Side-chain substitutions in a nanobody against a bacterial mRNA interferase

The target was a bacterial mRNA interferase: MELNRGDIVIVNLYPKKGDEVGKIRPAVIISGNDENSILDTVILLPFSTDLLDDMFPYRLRIEKRDNLKENSDILINQIRTLSKTRIKEKIAKLSNEEYDLVIQALCKNFQ

The starting nanobody, numbered sequentially along its chain: QVQLQESGGGLVQAGGSLRLSCTTSGRTFSKLAMSWFRQAPGEEREFVGAITGSDGSTYYADSVKGRFTISRDNAKNTFYLQMNSLKTEDTAVYYCAASEWFLGGNPEYWDYWGQGTQVTVSS

In silico complex, binder last:
Amino acid sequence: MELNRGDIVIVNLYPKKGDEVGKIRPAVIISGNDENSILDTVILLPFSTDLLDDMFPYRLRIEKRDNLKENSDILINQIRTLSKTRIKEKIAKLSNEEYDLVIQALCKNFQ
Amino acid sequence: QVQLQESGGGLVQAGGSLRLSCTTSGRTFSKLAMSWFRQAPGEEREFVGAITGSDGSTYYADSVKGRFTISRDNAKNTFYLQMNSLKTEDTAVYYCAASEWFLGGNPEYWDYWGQGTQVTVSS
């Protein structure tokens, strides 16, 4: 399976540790395509359906699309590096504008 | 921490109707995607249909479209499967399942499961 930045994928987050989100859920790949083609891992941010308004830059709201059937918040601060073997399938994709917002939000969390 | 309990299974003649119920406990029902699966002897668990948590959109397997209807009653924390025009090939154990997400018909995408209720359709 080819994995590209901005792809929305179904990912296996078991086992859950502490207060981390777990279970099988959507996530967005944020790692660059060079890394995605070379390494056995990807870097991603999980989604939540517990929608909280006005939480930028900790959350970014996206609307349902394609096979992502629920409006979702991207959990910017719950970054994960995971084996590609945990990726089940691609279901949707961010626009370039949305991807840029995710990266902006992520960078703001390190300032 | 969602517990699911199916009811309403039983014996029914071909062409008949049966309504299954699934009640939930624990977490708030209205936020969950809910689904029905079924498993006949010697077969894998098969997706029947689902309803999303966000807007209540419904999805059905081709084998049951037009005959089965999914609905929910949030006031009663209850999720229904109305089965009409039943056929002998509908005989199976029917399972209620739930997740925060409707991700598709793969059973592994569903976090919470009931114990199942037997539906037997006789000719």
């Amino acid at each position: 399976m080819e994995l590209n930045r901005g792809d929305i994928v179904i990912v296996n987050l078991y086992p859950k540790k502490g207060d981390e989100v777990g279970k099988i859920r959507p996530a967005v790949i944020i790692s660059g395509n060079d890394e995605n083609s070379i390494l056995d891992t990807v870097i991603l941010l999980p989604f939540s359906t517990d929608l909280l308004d006005d939480m930028f830059p900790y959350r970014l709201r996206i609307e349902k699309r394609d096979n992502l059937k629920e409006n979702s918040d991207i959990l910017i601060n719950q970054i994960r590096t995971l084996s590609k073997t945990r990726i089940k399938e691609k279901i949707a994709k961010l626009s370039n504008e949305e991807y840029d917002l995710v990266i902006q939000a992520l960078c703001k969390n390190f300032q | 921490q969602v517990q699911l309990q199916e009811s309403g299974g039983g014996l029914v003649q071909a062409g008949g109707s049966l309504r299954l119920s699934c009640t939930t406990s624990g977490r708030t029902f209205s936020k969950l995607a809910m689904s029905w699966f079924r498993q006949a002897p010697g077969e894998e668990r098969e997706f029947v249909g689902a309803i999303t948590g966000s807007d209540g959109s419904t999805y059905y397997a081709d084998s049951v479209k037009g005959r089965f209807t999914i609905s929910r009653d949030n006031a009663k924390n209850t999720f229904y499967l109305q089965m009409n025009s039943l056929k002998t090939e509908d005989t199976a154990v029917y399972y209620c399942a739930a997740s925060e997400w409707f991700l598709g018909g793969n059973p592994e995408y569903w976090d919470y499961w009931g114990q199942g209720t037997q539906v037997t359709v006789s000719s």

All structures and effects described here are computed predictions, and none was tested by experiment.

1. The first variant, D55N/L103I, was predicted to weaken binding greatly relative to the starting nanobody. Originally, D55 in CDR2 formed a salt bridge with target K64, and L103 in CDR3 lay against target I10, I24 and P26. Asparagine removed the charge, while isoleucine moved a branch closer to the backbone. The variant could not be placed reliably on the target, and either substitution may have been responsible. The starting design remained the current lead.

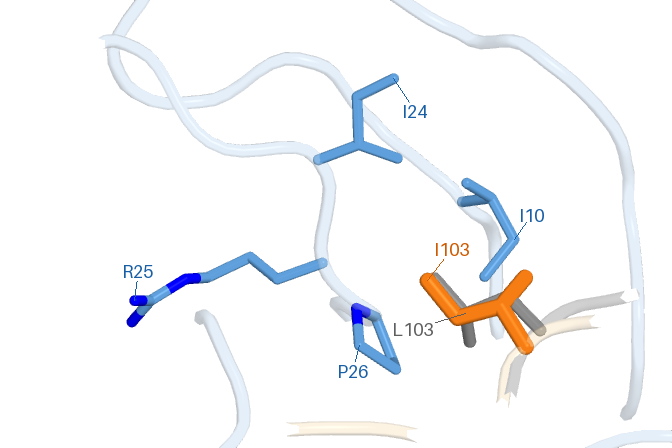
L103I is shown beside target I10, I24, R25 and P26, with the old side chain in gray, the new one in orange and the target residues in blue. These views use one predicted model apiece and draw its polar contacts as dashes; the text follows the consensus of the predictions, so the two can differ.

2. D55L, made alone, was predicted to weaken binding sharply. Leucine is branched like aspartate but offered no charge to pair with target K64, and no dependable model of the complex emerged. This single substitution suggested that the CDR2 site needed a polar group, perhaps the carboxylate itself.

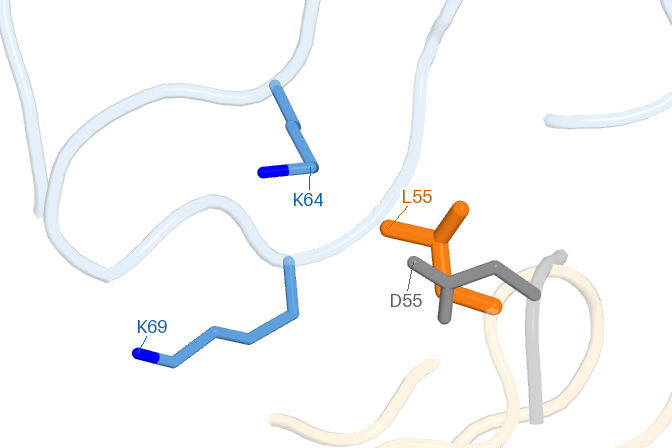
D55L is shown with target K64 and K69.

3. The pair D55I/D111I was predicted to weaken binding severely. Binder D111 in CDR3 had only grazed target Y14 and K23, whereas D55 had held the salt bridge to target K64. The new contacts could not be established. Given the result for D55L, loss of that bridge was a sufficient explanation, although a further cost at position 111 could not be excluded.

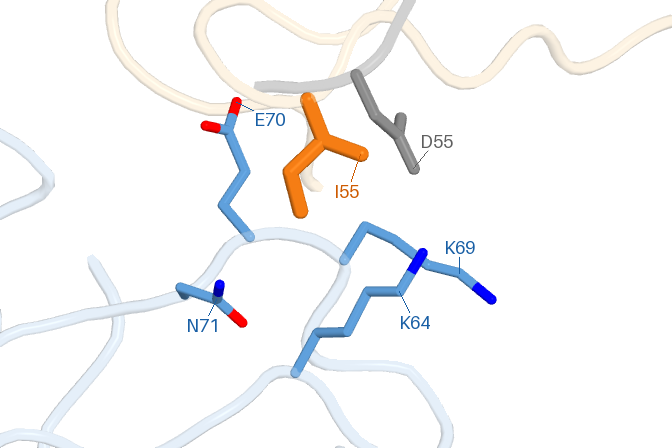
D55I is shown with target K64, K69, E70 and N71.

4. With Y59H/E108L, predicted binding became much weaker. In the current lead, Y59 in CDR2 rested against target K69, and E108 in CDR3 both touched target I24 and paired with target K88. Histidine offered a smaller ring, and leucine could not form a salt bridge. Either loss might have mattered, but the variant had no reliable bound arrangement from which to judge.

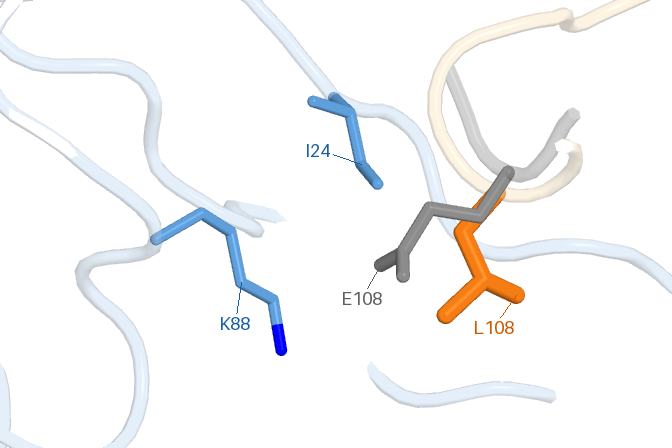
E108L is shown with target I24 and K88.

5. The CDR3 substitution F102E was predicted to weaken binding. The phenylalanine had lain against target K69. Although glutamate could in principle pair with a lysine, the model gave no trustworthy placement that showed such a pair. Lysine also has a long hydrocarbon stem, and a broad ring probably suited this surface better than a flexible acid did.

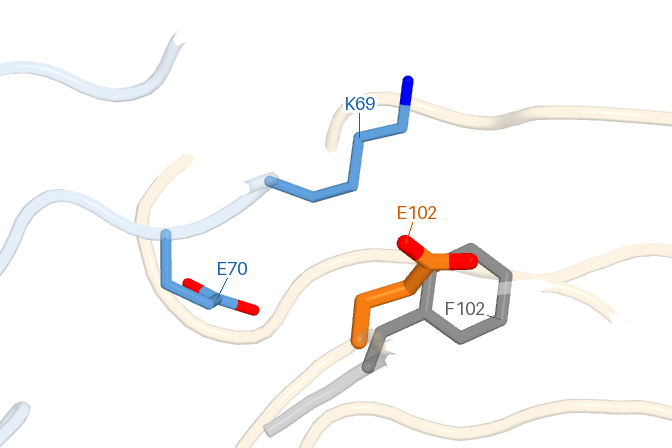
F102E is shown with target K69 and E70.

6. W101Y was predicted to strengthen binding, and this variant became the current lead. The CDR3 tryptophan had contacted target R25, P26, F47, S48, T49, L68, E70 and S72. Tyrosine kept the packing against P26, F47, S48, T49 and E70 and formed a hydrogen bond with S72. Nearby, binder F102 gained a backbone hydrogen bond to target E70, while binder G53 lost its own and binder E108 eased away from target I24. The smaller ring may have let the loop settle more comfortably, although this effect could not be separated from that of the new hydroxyl.

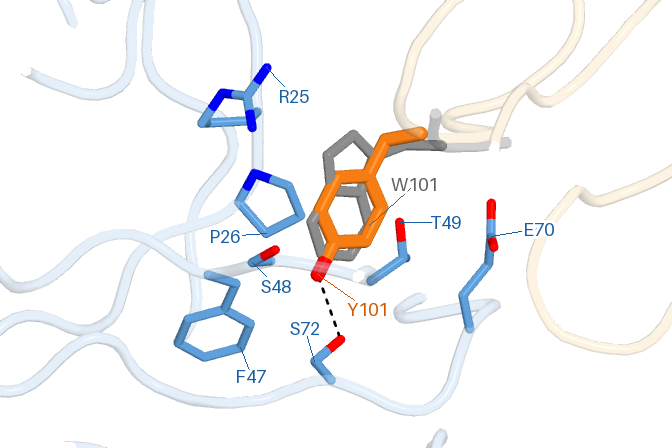
W101Y is shown among target R25, P26, F47, S48, T49, E70 and S72.

7. Y59D/E100N was predicted to weaken binding relative to the new lead. Binder Y59 now only brushed target K69, and aspartate there made no lasting contact. In CDR3, N100 preserved the backbone hydrogen bond to target T49 but lost the salt bridge that glutamate had made with target R25. That lost charge pair was a plausible cause, though the two substitutions were not tested separately.

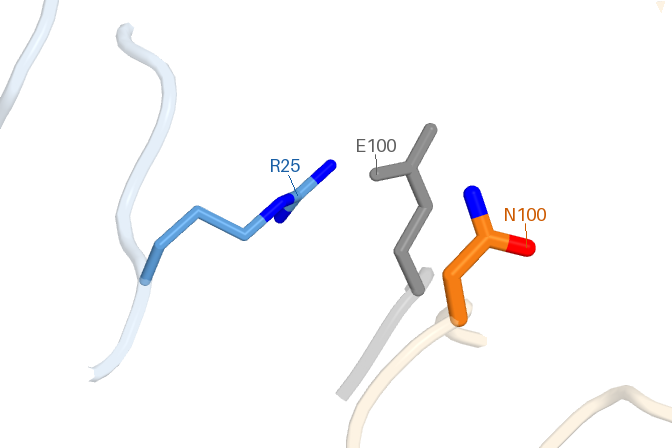
E100N is shown with target R25.

8. For S54Y/E108L, the prediction was a large weakening of binding. Binder S54 in CDR2 had fitted closely against target E70, with both backbone and side-chain hydrogen bonds, whereas binder E108 made only marginal contact with target I24 and K88 in this lead. The variant's position on the target was uncertain. A bulky ring may have crowded the serine's site, but E108L had also appeared in variant 4 and could have contributed both times.

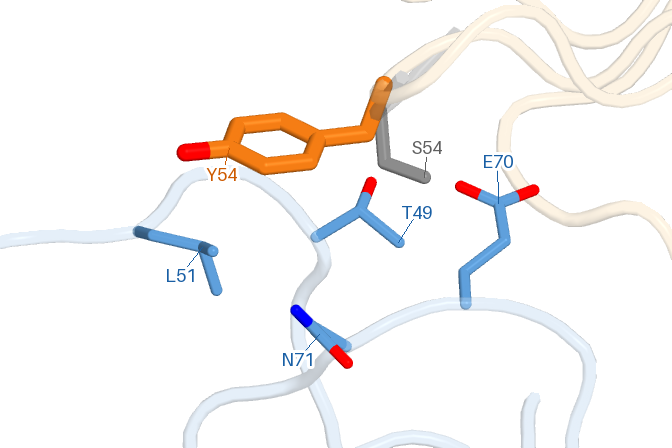
S54Y is shown with target T49, L51, E70 and N71.

9. On its own, L103Y was predicted to weaken binding greatly. Leucine had covered the nonpolar patch formed by target I10, I24 and P26, and with tyrosine no convincing complex was obtained. The longer, rigid ring with its polar tip probably matched this patch less well than an aliphatic side chain.

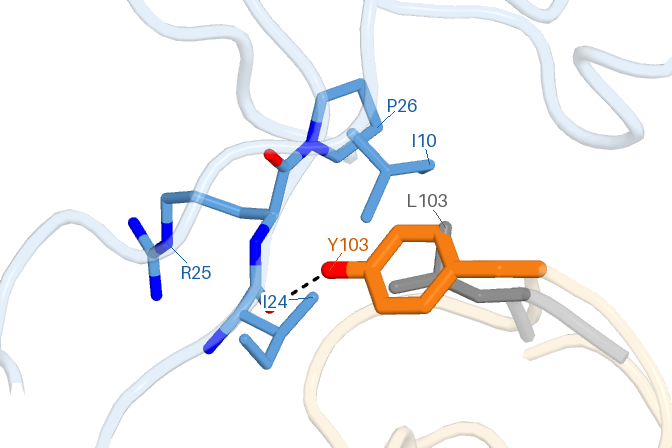
L103Y is shown with target I10, I24, R25 and P26.

10. E100D/D111E was predicted to strengthen binding, and both substitutions joined W101Y in the current lead. Binder D100 retained the salt bridge to target R25 and the backbone hydrogen bond to target T49, and added a salt bridge to target K23. Binder E111 just reached K23, where D111 had made no persistent contact in the preceding lead. Net charge was unchanged, so the benefit probably came from the placement of the carboxylates. The contacts pointed toward position 100, but neither substitution was isolated.

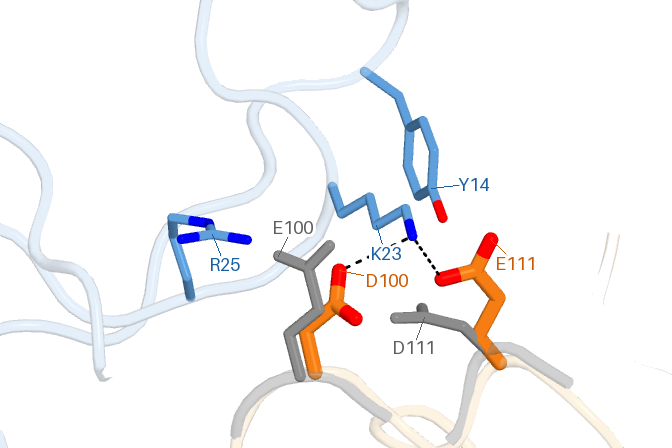
E100D and D111E are shown with target Y14, K23 and R25.

11. T52R/Y109F was predicted to weaken binding severely. Binder T52 in CDR2 had sat against target E70, while Y109 in CDR3 had contacted target I10 and K88 and hydrogen-bonded to target E89. Phenylalanine lacked the hydroxyl for that bond, and arginine may have been too large for its site despite the neighboring acid. Without a credible model of the complex, the two explanations remained open.

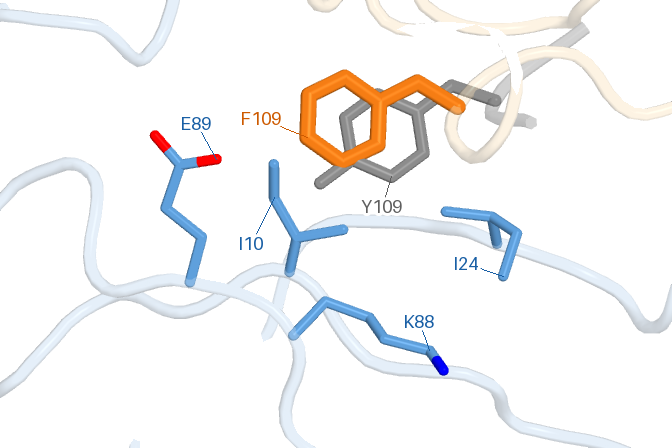
Y109F is shown with target I10, I24, K88 and E89.

12. T52V/L103M left predicted binding about the same and was not carried forward. Valine, close to threonine in shape, maintained the contact with target E70. Methionine covered target I10, I24 and P26 as leucine had, and also reached target R25. Unless opposing effects cancelled, position 52 did not need its hydroxyl, and position 103 could accept a flexible nonpolar replacement.

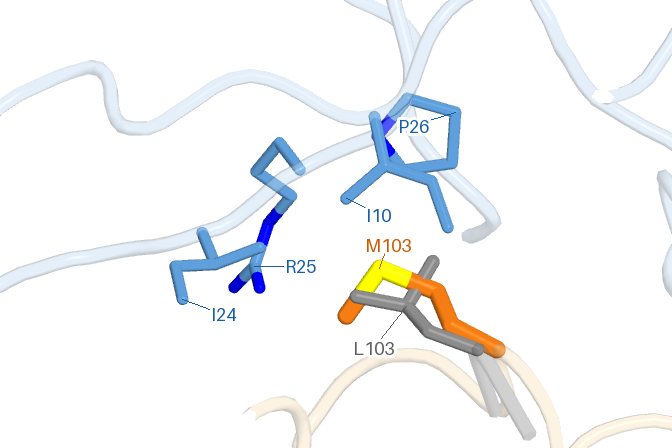
L103M is shown with target I10, I24, R25 and P26.

13. The combination Y101F/L103Y was predicted to weaken binding. Binder F101 stayed against target P26, F47, S48 and T49 and gained R25, but lost the contact with E70 and the hydrogen bond to S72. Binder Y103 occupied the leucine's patch and added a hydrogen bond to the backbone of target I24. Variant 9 made Y103 the likelier liability despite this extra bond, although that comparison involved an earlier lead.

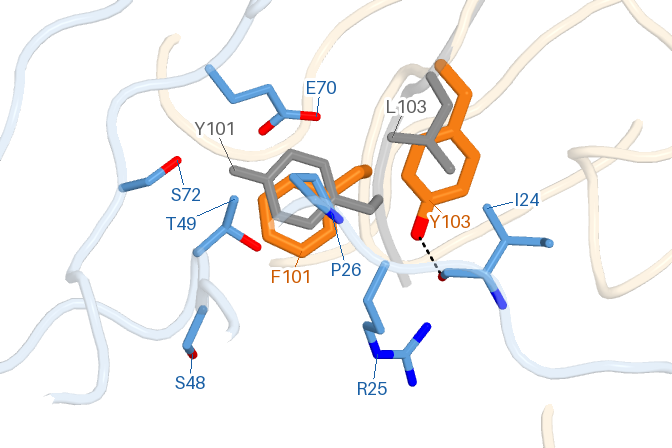
Y101F and L103Y are shown with target I24, R25, P26, S48, T49, E70 and S72.

14. R27K/E108S made no appreciable difference to predicted binding, so the current lead was retained. In CDR1, R27 had lacked a steady partner, and lysine placed a positive charge near target K23. Serine at binder position 108 gave up the salt bridge to target K88 and only skimmed target I24. That bridge therefore appeared dispensable, at least in this pairing.

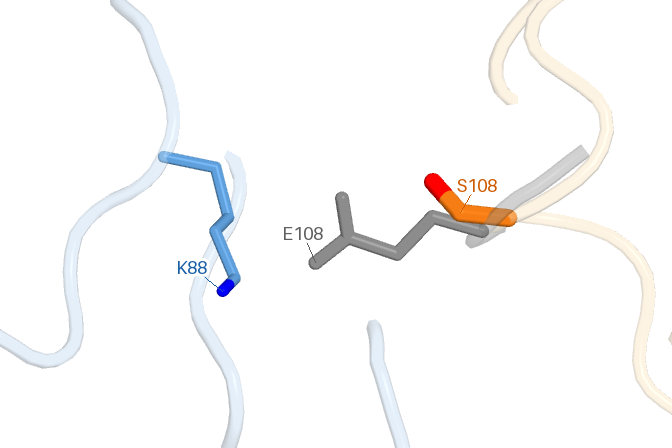
E108S is shown with target K88.

15. With F102Y, predicted binding was essentially unchanged, and the substitution was not kept. Both rings lay against target K69 and E70, and both residues made the backbone hydrogen bond to E70. The added hydroxyl found no partner on the target. Together with F102E, this suggested that the ring was the useful feature here.

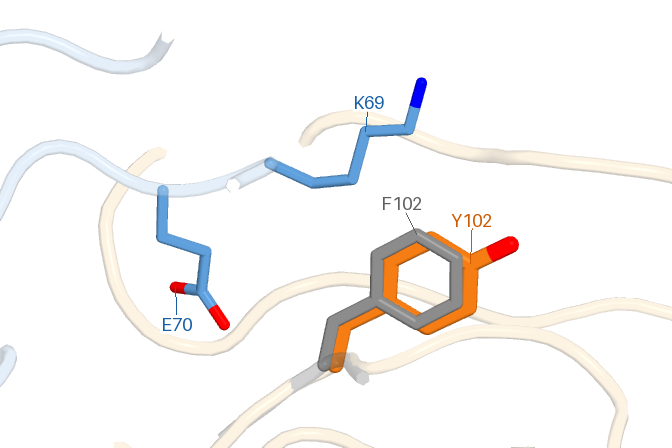
F102Y is shown with target K69 and E70.

16. L103D was predicted to weaken binding sharply. Of the leucine's contacts with target I10, I24 and P26, aspartate preserved only the first. A short, charged side chain covered less of the nonpolar patch and probably paid a penalty for shedding water without finding a compensating charge.

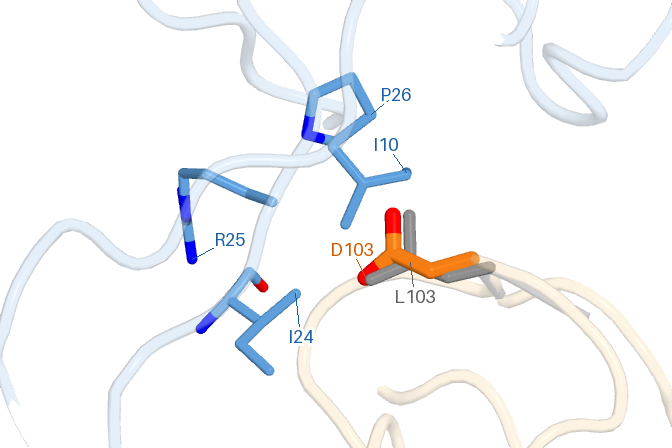
L103D is shown with target I10, I24, R25 and P26.

17. G53S/Y101F was predicted to strengthen binding and became the current lead. In CDR2, glycine had scarcely touched target E70, whereas S53 made a hydrogen bond to target T49 and a backbone hydrogen bond to E70. Its neighbor S54 gained packing against target N71 and a hydrogen bond to that residue's backbone. Binder F101 lost the bond to target S72 but kept the tyrosine's packing partners and added target R25. The hydroxyl at position 101 was thus unnecessary in this setting. Better anchoring of CDR2 may have supplied the gain, but the result belonged to the pair.

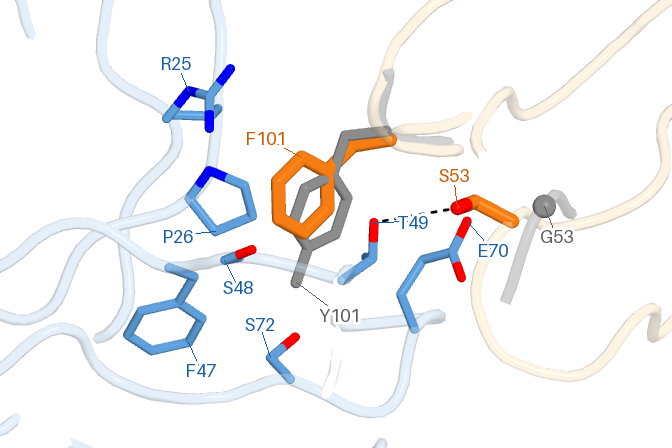
G53S and Y101F are shown with target R25, P26, F47, S48, T49, E70 and S72.

18. D55Q was predicted to weaken binding greatly and was not adopted. Glutamine lay against target N71 instead of forming a salt bridge with target K64. Binder S54 also lost its packing against target E70 and N71 and its hydrogen bond to the N71 backbone. As with the asparagine, leucine and isoleucine variants, removal of the charge accompanied a large loss, suggesting that the bridge helped to hold the surrounding loop in place.

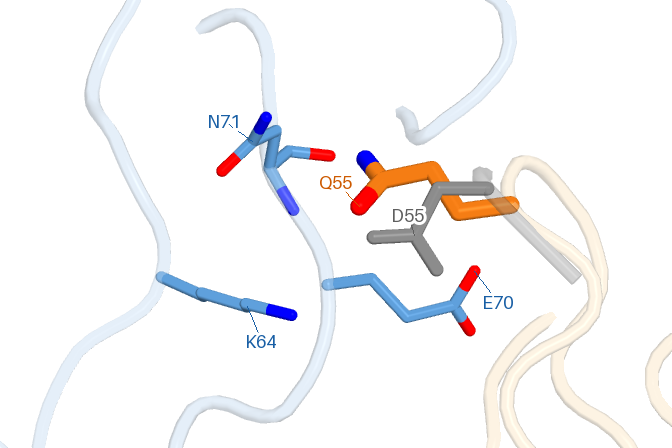
D55Q is shown with target K64, E70 and N71.

The best design overall was variant 17, which differed from the start by G53S/E100D/W101F/D111E. It was predicted to bind much more strongly than the starting nanobody, although its modelled interface was only moderately certain.

Its sequence was: QVQLQESGGGLVQAGGSLRLSCTTSGRTFSKLAMSWFRQAPGEEREFVGAITSSDGSTYYADSVKGRFTISRDNAKNTFYLQMNSLKTEDTAVYYCAASDFFLGGNPEYWEYWGQGTQVTVSS

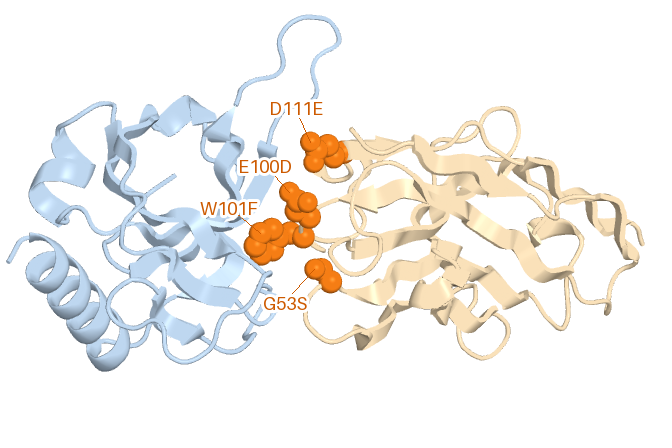
The final complex is shown with the target in pale blue, the binder in pale orange and the side chains that differ from the start as orange spheres.

Against this target, the predictions favored a CDR3 with nonpolar packing flanked by polar contacts. Binder position 101 suited a single aromatic ring against target P26 and F47 to T49, and position 102 accepted phenylalanine or tyrosine against target K69 and E70. Position 103 suited leucine, or apparently methionine, on target I10, I24 and P26. Aspartate at position 100, introduced together with E111, paired with target K23 and R25. Binder Y109 retained its hydrogen bond to target E89, though its importance was never tested alone.

In CDR2, the predictions favored aspartate at position 55 for target K64, and small hydrogen-bonding residues at positions 53 and 54 for target T49, E70 and N71. They disfavored neutral replacements for D55, glutamate at 102, and aspartate or tyrosine at 103. Bulky residues at 52 or 54, a neutral residue at 100 and leucine at 108 also appeared best avoided, though that evidence came only from paired substitutions.